A phenylalanine on a helix of the target, a phage protein from bacteria, lies at the heart of this binding site. Alanines and isoleucines line the helix around it, while neighboring strands and loops supply a mix of nonpolar and charged side chains.

The target sequence is: MDKVTYRISINDFHTDPDKCRTLELDVDYPTKEEAAAAGWAIVEAFALIHGLGYENQGDRFMAFYQGGENDGLGALTIEVYDSNGQPAEL

The starting design is an 89-residue minibinder that meets the site with its first and third helices: QNMTPKQKTAIQVFELFQEYIIESFMKKFNLDKEDNEDLIDEVKEFGKEKVKKEAKKMDDDDDDDIVEILFKVSKKLAKFLYKVFAKNQ

The predicted pose of the binder on its target:
């Protein structure tokens, strides 16, 4: 009936470490692979701009602080969901 | 033509990235957002227009990458921020 599409959700802890900001992109990706590629580019760009590490955790992409007392704390996470609300494995 | 998902991604994500850039600048120079709303709005409008122009190029150039656009426009926004605030100081 309806074609399955994918969306990206971004959780931002870096701009204000006291609260999470969540942004769901108003973009419908035709495939999981395109959504994941876009999500990876976002986390990579974010990490490069802010001097952070980044990794694929399987259920999300994560940018994280490297070194110091905040070592390993999450700065940004990215998740992919389909149009039925089901999370996509990355 | 209509924007592609890749183009829409760059535009919407840059709105998040420009908030980081503006906030970092304001903290560095101890500036109050409330006192500088008009200048901040000018910077945001510049950023919005610039990312749209760069995203349009993605449709004509398959080598362009979301990472490259976000990085390029972020640098331009930072330069414009300095210019606008130096001019009004």
């Amino acid at each position: 009936m309806d074609k399955v599409t994918y969306r990206i959700s971004i959780n931002d802890f870096h701009t204000d470490p006291d609260k999470c900001r969540t942004l769901e992109l108003d973009v419908d990706y035709p495939t999981k692979e395109e959504a994941a590629a876009a999500g990876w580019a976002i986390v990579e760009a974010f990490a490069l701009i802010h001097g952070l590490g980044y990794e694929n955790q399987g259920d999300r992409f994560m940018a994280f602080y490297q070194g110091g007392e905040n070592d390993g704390l999450g700065a940004l996470t990215i998740e992919v969901y389909d149009s039925n609300g089901q999370p996509a494995e990355l | 033509q209509n924007m592609t998902p890749k183009q829409k991604t760059a535009i919407q994500v840059f709105e998040l990235f420009q908030e980081y850039i503006i906030e970092s600048f304001m903290k560095k120079f101890n500036l109050d957002k409330e006192d500088n709303e008009d200048l901040i709005d000018e910077v945001k409008e510049f950023g919005k227009e610039k990312v749209k122009k760069e995203a349009k190029k993605m449709d004509d150039d398959d080598d362009d990458d979301i990472v490259e656009i976000l990085f390029k426009v972020s640098k331009k926004l930072a330069k414009f921020l300095y210019k606008v605030f130096a001019k009004n100081q």

All structures and changes in binding described here are computed, and none has been checked by experiment. Each trial edits the binder, starting from the best design so far, and is compared with that design.

## Trial 1: Val67Ser

Binder Val67, on the third helix, rests against target Ala41, Glu44 and Ala45. Would ordering Val67Ser give me a better binder?

Yes, a better binder is predicted, and the edit is carried forward. Serine keeps the contact with target Ala41, and binder Phe17 now reaches target Ile42. A small polar side chain may suit this spot beside an acidic residue.

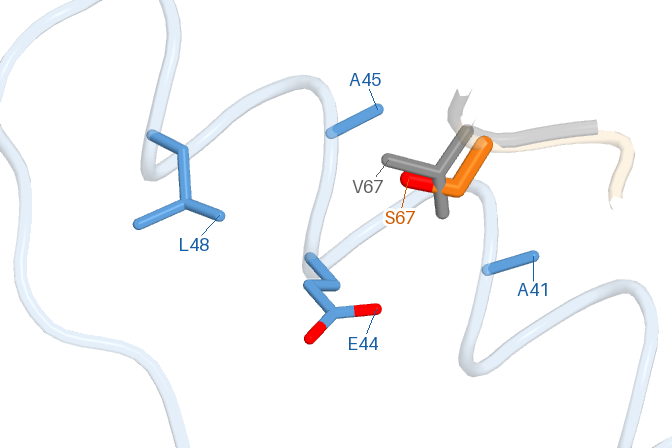
Val67Ser, with the old side chain in gray, the new one in orange, and target Ala41, Glu44, Ala45 and Leu48 in blue. The close-ups each come from a single predicted structure, whose polar contacts are dashed; the text goes by what most predictions agree on, which may be fewer bonds.

## Trial 2: Phe17Trp/Glu23Asp

On the first helix, binder Phe17 lies against target Ile42, Ala45, Phe46 and Ile49, while binder Glu23 grazes target Thr15. If Phe17Trp/Glu23Asp is introduced, is binding predicted to drop?

Yes, it is predicted to drop sharply, so the pair is discarded. Tryptophan meets the same partners, but aspartate has no lasting contact, and binder Phe71 loses target Ile49. The larger ring may crowd the interface, though the edits are not tested separately.

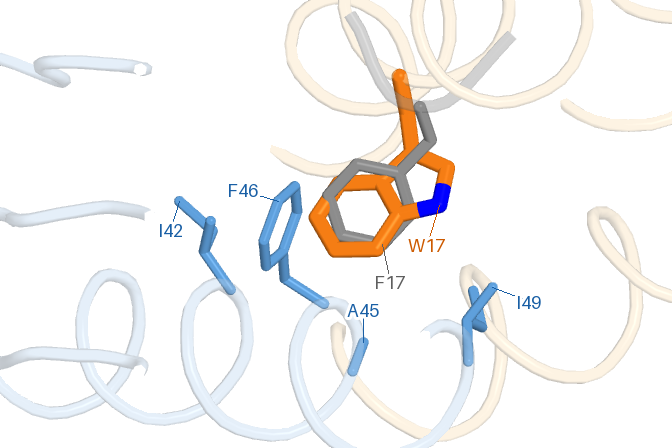
Phe17Trp beside target Ile42, Ala45, Phe46 and Ile49.

## Trial 3: Pro5Lys

Binder Pro5, near the start of the first helix, leans on target Tyr29. What is the call on Pro5Lys: keep, cut or indifferent?

Cut, as predicted binding worsens greatly. The binder shifts, with lysine against target Asp26 and near the like charge of target Arg7. Binder Thr9 and Gln12 find new neighbors but lose their hydrogen bonds to the target. The cost probably comes from this shifted pose more than from lysine as such.

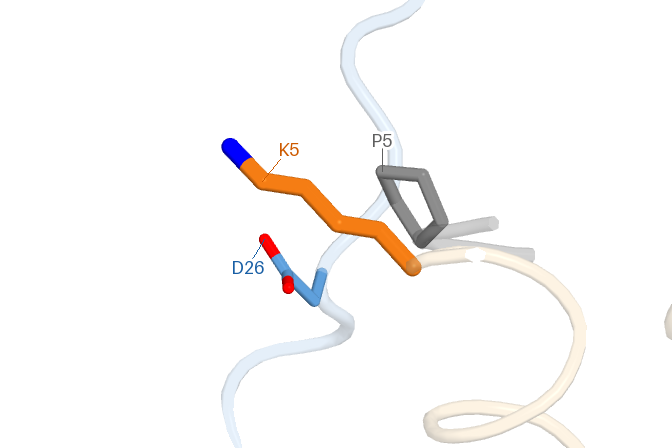
Pro5Lys near target Asp26, with the old binder laid onto the new pose.

## Trial 4: Gln12Gly/Glu19Met

Binder Gln12 hydrogen-bonds to the backbone of target Asp26, and binder Glu19, further along the first helix, brushes target Arg21. What is the verdict on Gln12Gly/Glu19Met?

Unfavorable: much weaker binding is predicted, and neither edit stays. The binder can no longer be placed reliably, so its new contacts are unknown. Glycine removes the bonding side chain and tends to loosen helices, which makes it the likelier culprit.

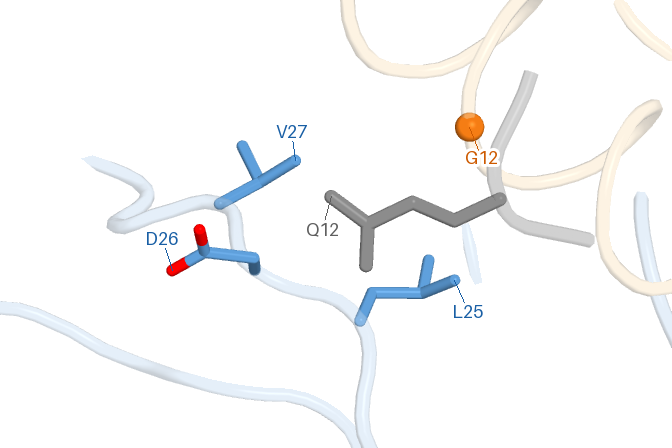
Gln12Gly beside target Leu25, Asp26 and Val27.

## Trial 5: Phe17Leu

Binder Phe17 covers the nonpolar patch of target Ile42, Ala45, Phe46 and Ile49. How would Phe17Leu affect complex formation?

Complex formation is predicted to be strongly disfavored, so phenylalanine stays. Leucine reaches only target Phe46, and a new contact between binder Leu16 and target Ile10 does not compensate. Although nonpolar, leucine seems too small to span the patch.

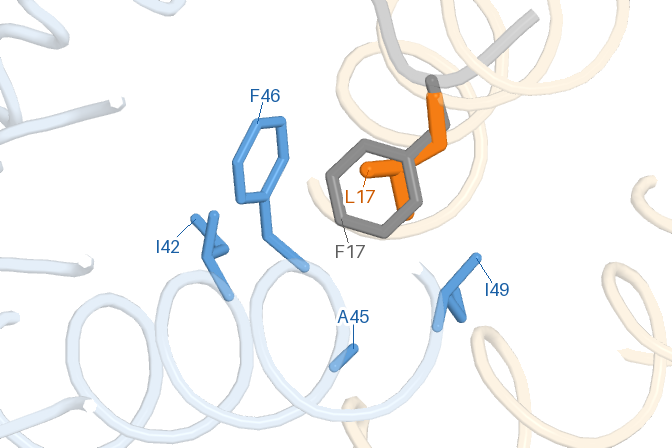
Phe17Leu facing target Ile42, Ala45, Phe46 and Ile49.

## Trial 6: Phe71Asn

Binder Phe71, on the third helix, sits against target Leu48 and Ile49. Would Phe71Asn give me a better binder than I have now?

No, an equivalent binder is predicted, and the edit is not adopted. Asparagine only skims target Ile49. Since losing the ring costs so little, this position probably contributes little to the interface.

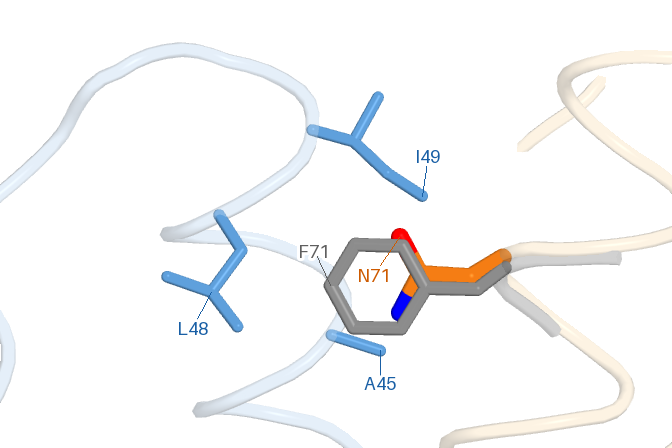
Phe71Asn near target Ala45, Leu48 and Ile49.

## Trial 7: Thr9Val/Gln12Asn

On the first helix, binder Thr9 hydrogen-bonds to target Tyr29 and touches target Ile42, while binder Gln12 bonds to the backbone of target Asp26. With Thr9Val/Gln12Asn, is binding expected to fall?

Yes, a steep fall is expected, and the pair is dropped. No dependable arrangement of the complex emerges. Valine lacks threonine's hydroxyl and asparagine is shorter than glutamine, so both hydrogen bonds may be lost, though either edit could be responsible.

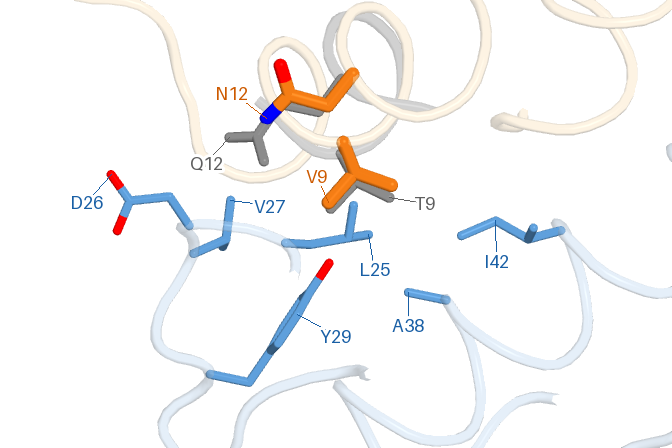
Thr9Val/Gln12Asn with target Asp26, Tyr29, Ile42 and their neighbors.

## Trial 8: Lys8Ser

Binder Lys8, on the first helix, lies along Val27 in a target loop. Is Lys8Ser one to keep, one to cut, or indifferent?

Cut, because modelled binding worsens. Serine makes only glancing contact with target Asp26 and Val27. Lysine's long hydrocarbon stem probably covers the valine in a way that serine cannot.

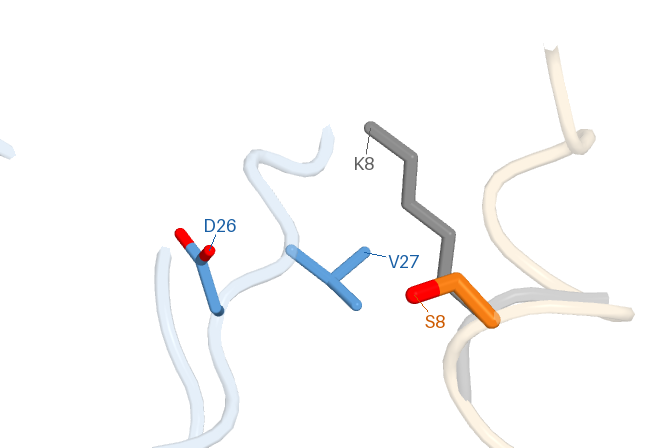
Lys8Ser beside target Asp26 and Val27.

## Trial 9: Phe17Trp/Ser67Phe

Binder Phe17 spans the patch around target Phe46, and binder Ser67 touches target Ala41. What is the binding verdict on Phe17Trp/Ser67Phe?

Unfavorable: computed binding is far weaker, and both edits are discarded. Tryptophan keeps the old partners, while the new phenylalanine meets target Glu44, Ala45 and Leu48. Binder Tyr20 loses target His14, and binder Phe71 loses target Ile49. Added bulk at either position may prop the surfaces apart.

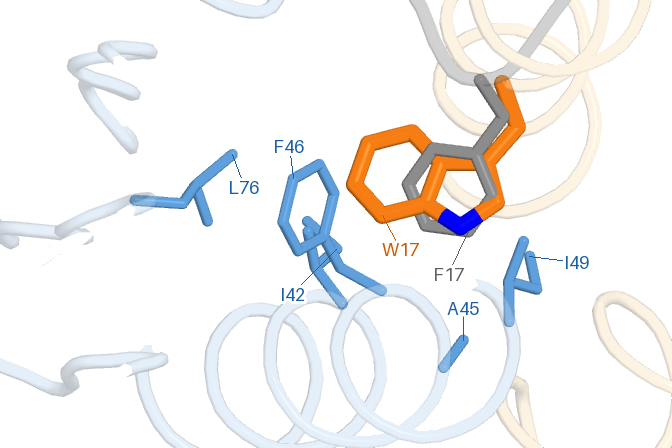
Phe17Trp among target Ile42, Ala45, Phe46, Ile49 and Leu76.

## Trial 10: Tyr20Ile/Glu23Asp

Binder Tyr20, on the first helix, hydrogen-bonds to target Asp12 and contacts target His14, Thr15, Phe46 and His50. Binder Glu23 just reaches target Thr15. What would Tyr20Ile/Glu23Asp do to complex formation?

It is predicted to be strongly favored, and this becomes the best design so far. Isoleucine fits against target Asp12, His14 and Phe46. Aspartate settles on target Thr15 and forms a salt bridge with target Arg21, while binder Leu16 gains target Ile10 and Arg21. The smaller side chains may let the helix seat more closely, but the credit belongs to the pair.

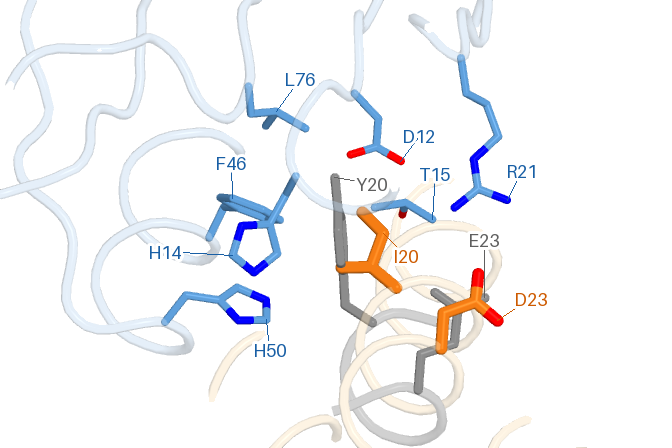
Tyr20Ile/Glu23Asp with target Asp12, His14, Thr15, Arg21 and Phe46.

## Trial 11: Leu16Phe/Ile20Tyr

Binder Leu16, on the first helix, meets the target's strands at Ile10, Arg21 and Leu23. Binder Ile20 meets target Asp12, His14 and Phe46. Would ordering Leu16Phe/Ile20Tyr get me a better binder?

No, a much worse one is predicted, so the design is unchanged. Phenylalanine contacts target Ile10, Asp12, Leu23 and Leu76, and tyrosine contacts target His14, Phe46 and His50. Binder Asp23 loses target Thr15, suggesting that the added bulk lifts this end of the helix.

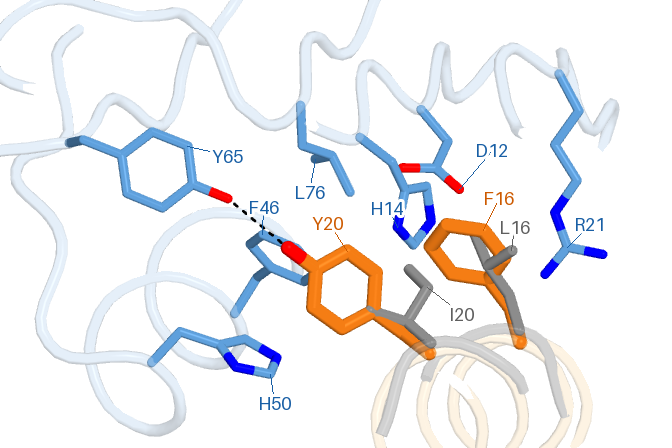
Leu16Phe/Ile20Tyr near target Asp12, His14, Phe46, His50 and Leu76.

## Trial 12: Gln12Asn/Glu19Leu/Ile20Arg/Ser67Thr

Binder Gln12 bonds to the backbone of target Asp26, binder Glu19 grazes target Arg21, and binder Ile20 touches target Asp12, His14 and Phe46. Binder Ser67 rests on target Ala41 and now hydrogen-bonds to target Glu44. Assuming Gln12Asn/Glu19Leu/Ile20Arg/Ser67Thr is introduced, is binding predicted to drop?

Yes, a drop is predicted, and none of the edits is kept. Arginine forms a salt bridge with target Asp12 and a hydrogen bond to target Tyr65, and leucine lies on target Arg21. Threonine bonds to the backbone of target Ala41, but asparagine loses the bond to target Asp26. Binder Leu16 and Asp23 also lose target Leu23 and Thr15, respectively. The losses seem to outweigh the gains, with no single edit clearly to blame.

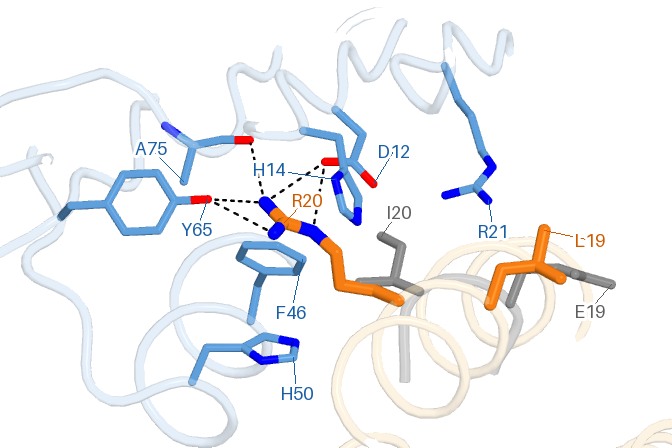
Glu19Leu/Ile20Arg with target Asp12, His14, Arg21, Phe46 and Tyr65.

## Trial 13: Ile20Tyr/Ser67Val

Binder Ile20 sits among target Asp12, His14 and Phe46, and binder Ser67 bonds to target Glu44. What is the call on Ile20Tyr/Ser67Val, which restores both starting residues: keep, cut or indifferent?

Cut, since predicted binding is far worse. Tyrosine hydrogen-bonds to target Asp12 and Thr15, yet binder Leu16, Asp23 and Leu70 all lose some contact. Valine touches target Ala41 but cannot bond to target Glu44. The new hydrogen bonds apparently do not repay a poorer overall fit.

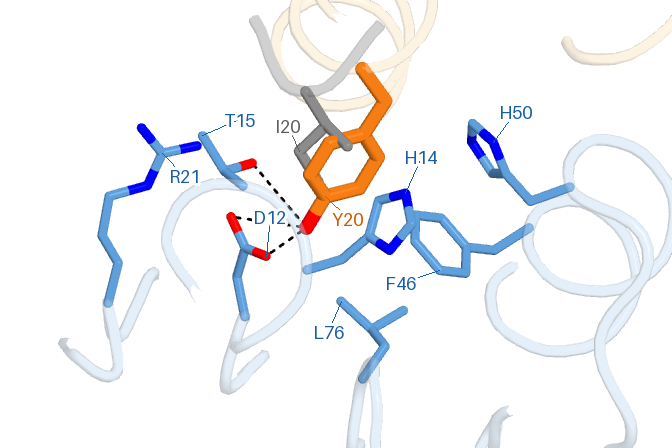
Ile20Tyr among target Asp12, His14, Thr15, Phe46 and His50.

## Trial 14: Leu70Ile

Binder Leu70, on the third helix, presses against target Ile42 and Ala45. What is the verdict on Leu70Ile?

Unfavorable: binding is predicted to be much weaker, so leucine stays. Isoleucine retains only target Ala45, and binder Ile20 loses target His14. Branching closer to the backbone may fit poorly here, though these modest contact changes do not fully explain so large an effect.

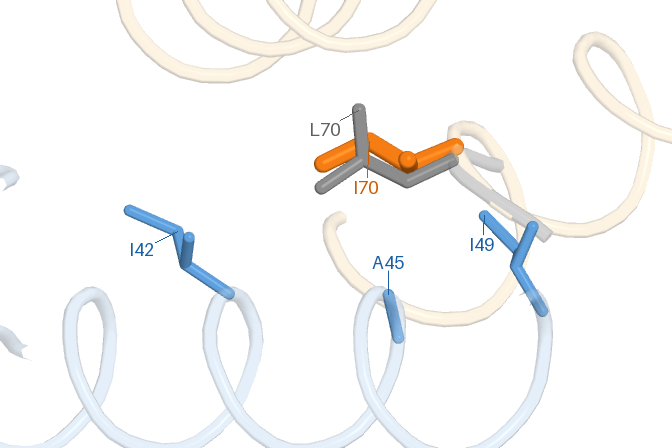
Leu70Ile facing target Ile42, Ala45 and Ile49.

## Trial 15: Leu16Phe

Binder Leu16 lies across target Ile10, Arg21 and Leu23. How would Leu16Phe alone affect complex formation?

It is predicted to leave complex formation about the same, and is not adopted. The ring keeps those partners and adds target Asp12 and Thr22, while binder Asp65 comes near the like charge of target Glu44. There seems to be room for a ring, so the loss in trial 11 probably comes from the tyrosine or from the combination.

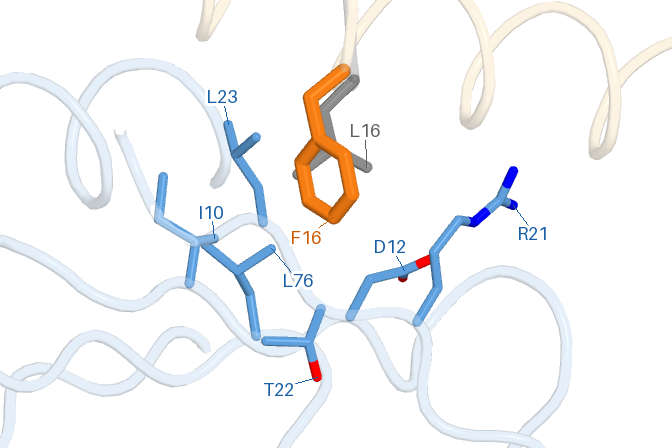
Leu16Phe against target Ile10, Asp12, Arg21, Thr22 and Leu23.

## Trial 16: Leu16Glu/Ile20His

Binder Leu16 covers target Ile10, Arg21 and Leu23, and binder Ile20 covers target Asp12, His14 and Phe46. Would Leu16Glu/Ile20His give me a better binder?

No, the prediction is a far worse binder, and the pair is set aside. Glutamate forms a salt bridge with target Arg21, but gives up the nonpolar partners and sits near the negative target Asp12. Histidine hydrogen-bonds to target Asp12 and Thr15. Repulsion and the cost of stripping water from polar groups may exceed what these bonds return.

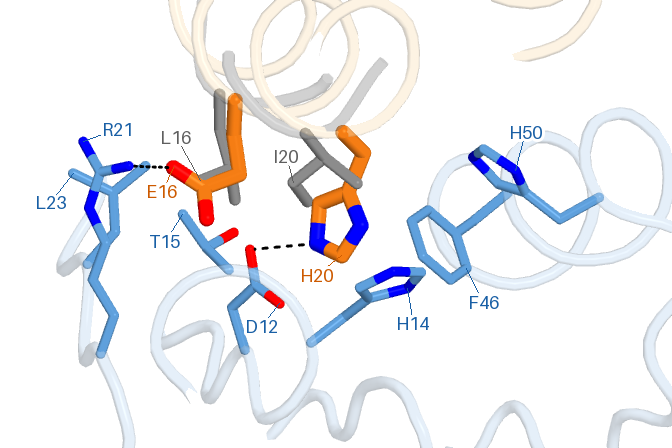
Leu16Glu/Ile20His with target Asp12, His14, Thr15, Arg21 and Phe46.

## Trial 17: Phe17Pro/Leu70Phe

Binder Phe17 and Leu70 share target Ile42 and Ala45, and the phenylalanine also reaches target Phe46 and Ile49. With Phe17Pro/Leu70Phe, is binding predicted to drop?

Yes, a large drop is predicted, and both edits are rejected. The binder's placement is too uncertain to read contacts from. Proline probably disrupts the first helix as well as removing the ring, and extra bulk at binder position 70 may add to the damage.

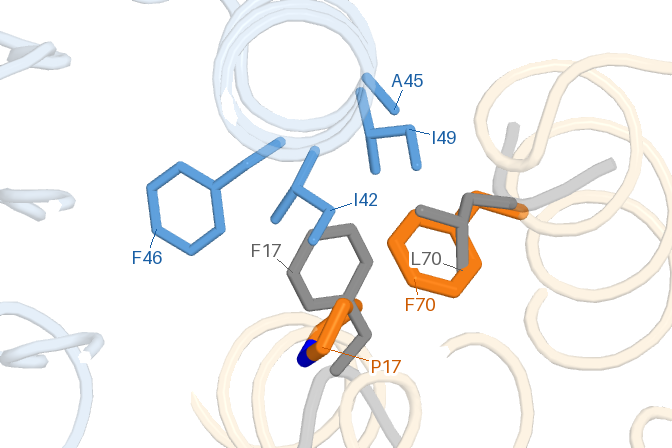
Phe17Pro/Leu70Phe near target Ile42, Ala45, Phe46 and Ile49.

## Trial 18: Pro5Lys/Asp63Tyr/Asp64Lys/Phe71Val

Binder Pro5 touches target Tyr29, and binder Phe71 touches target Leu48 and Ile49. Binder Asp63 and Asp64, on the third helix, have no consistent target partners. What would Pro5Lys/Asp63Tyr/Asp64Lys/Phe71Val do to complex formation?

It is predicted to be favored, and all the edits are kept. Binder Tyr63 lies against target Tyr29, Glu34, Ala37 and Ala38, hydrogen-bonding to the glutamate. Binder Lys5 meets target Val27, Asp28 and Pro30, binder Val71 meets target Ala45, Leu48 and Ile49, and binder Lys64 finds no regular partner. Binder Thr9 and Leu70 lose target Ile42, and binder Ile66 loses target Ala38. The tyrosine may steady the binder against the shift seen with Pro5Lys alone, but no trial isolates its contribution.

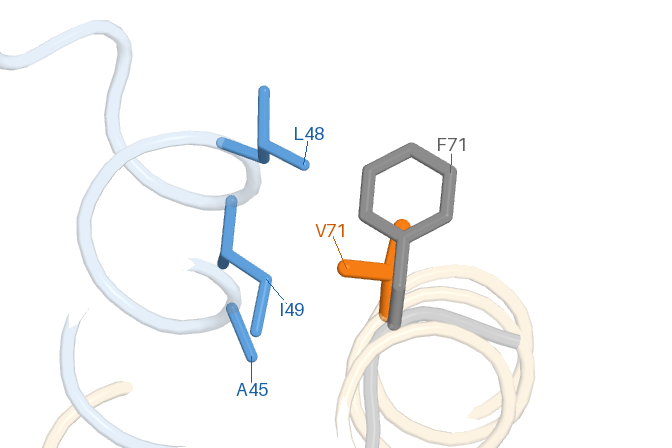
Phe71Val beside target Ala45, Leu48 and Ile49.

## The resulting design

The best design overall comes from trial 18 and is predicted to bind far better than the start. It carries Pro5Lys/Tyr20Ile/Glu23Asp/Asp63Tyr/Asp64Lys/Val67Ser/Phe71Val.

Its sequence is: QNMTKKQKTAIQVFELFQEIIIDSFMKKFNLDKEDNEDLIDEVKEFGKEKVKKEAKKMDDDDYKDISEILVKVSKKLAKFLYKVFAKNQ

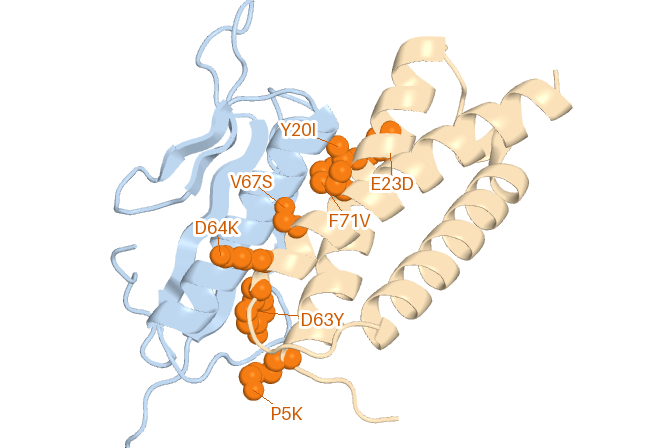
The whole final complex, with the target in pale blue, the binder in pale orange, and side chains that differ from the start as orange spheres.

## What does this target want from a binder?

The predictions favor a closely fitted nonpolar center, with binder Phe17 over the patch around target Phe46 and binder Leu70 beside target Ala45. Leucine or phenylalanine serves at binder position 16. Compact binder Ile20 is favored together with binder Asp23, which pairs with target Arg21.

Around that center, they favor a small polar serine at binder position 67 and a long side chain at position 8. The best designs also keep the hydrogen bonds from binder Thr9 and Gln12 to the target's loop. Binder Tyr63 extends the interface as part of a favorable group of edits, position 71 is tolerant, and lysine at position 5 depends on the edits that accompany it.

The predictions argue against shrinking binder Phe17 or moving the branch of binder Leu70. On the less direct evidence of combined edits, they also disfavor tryptophan or proline at binder position 17, a shorter side chain at 12, an acid at 16, bulky or polar residues at 20, and anything larger than serine at 67. Extra hydrogen bonds and salt bridges are not expected to help when they come at the expense of fit.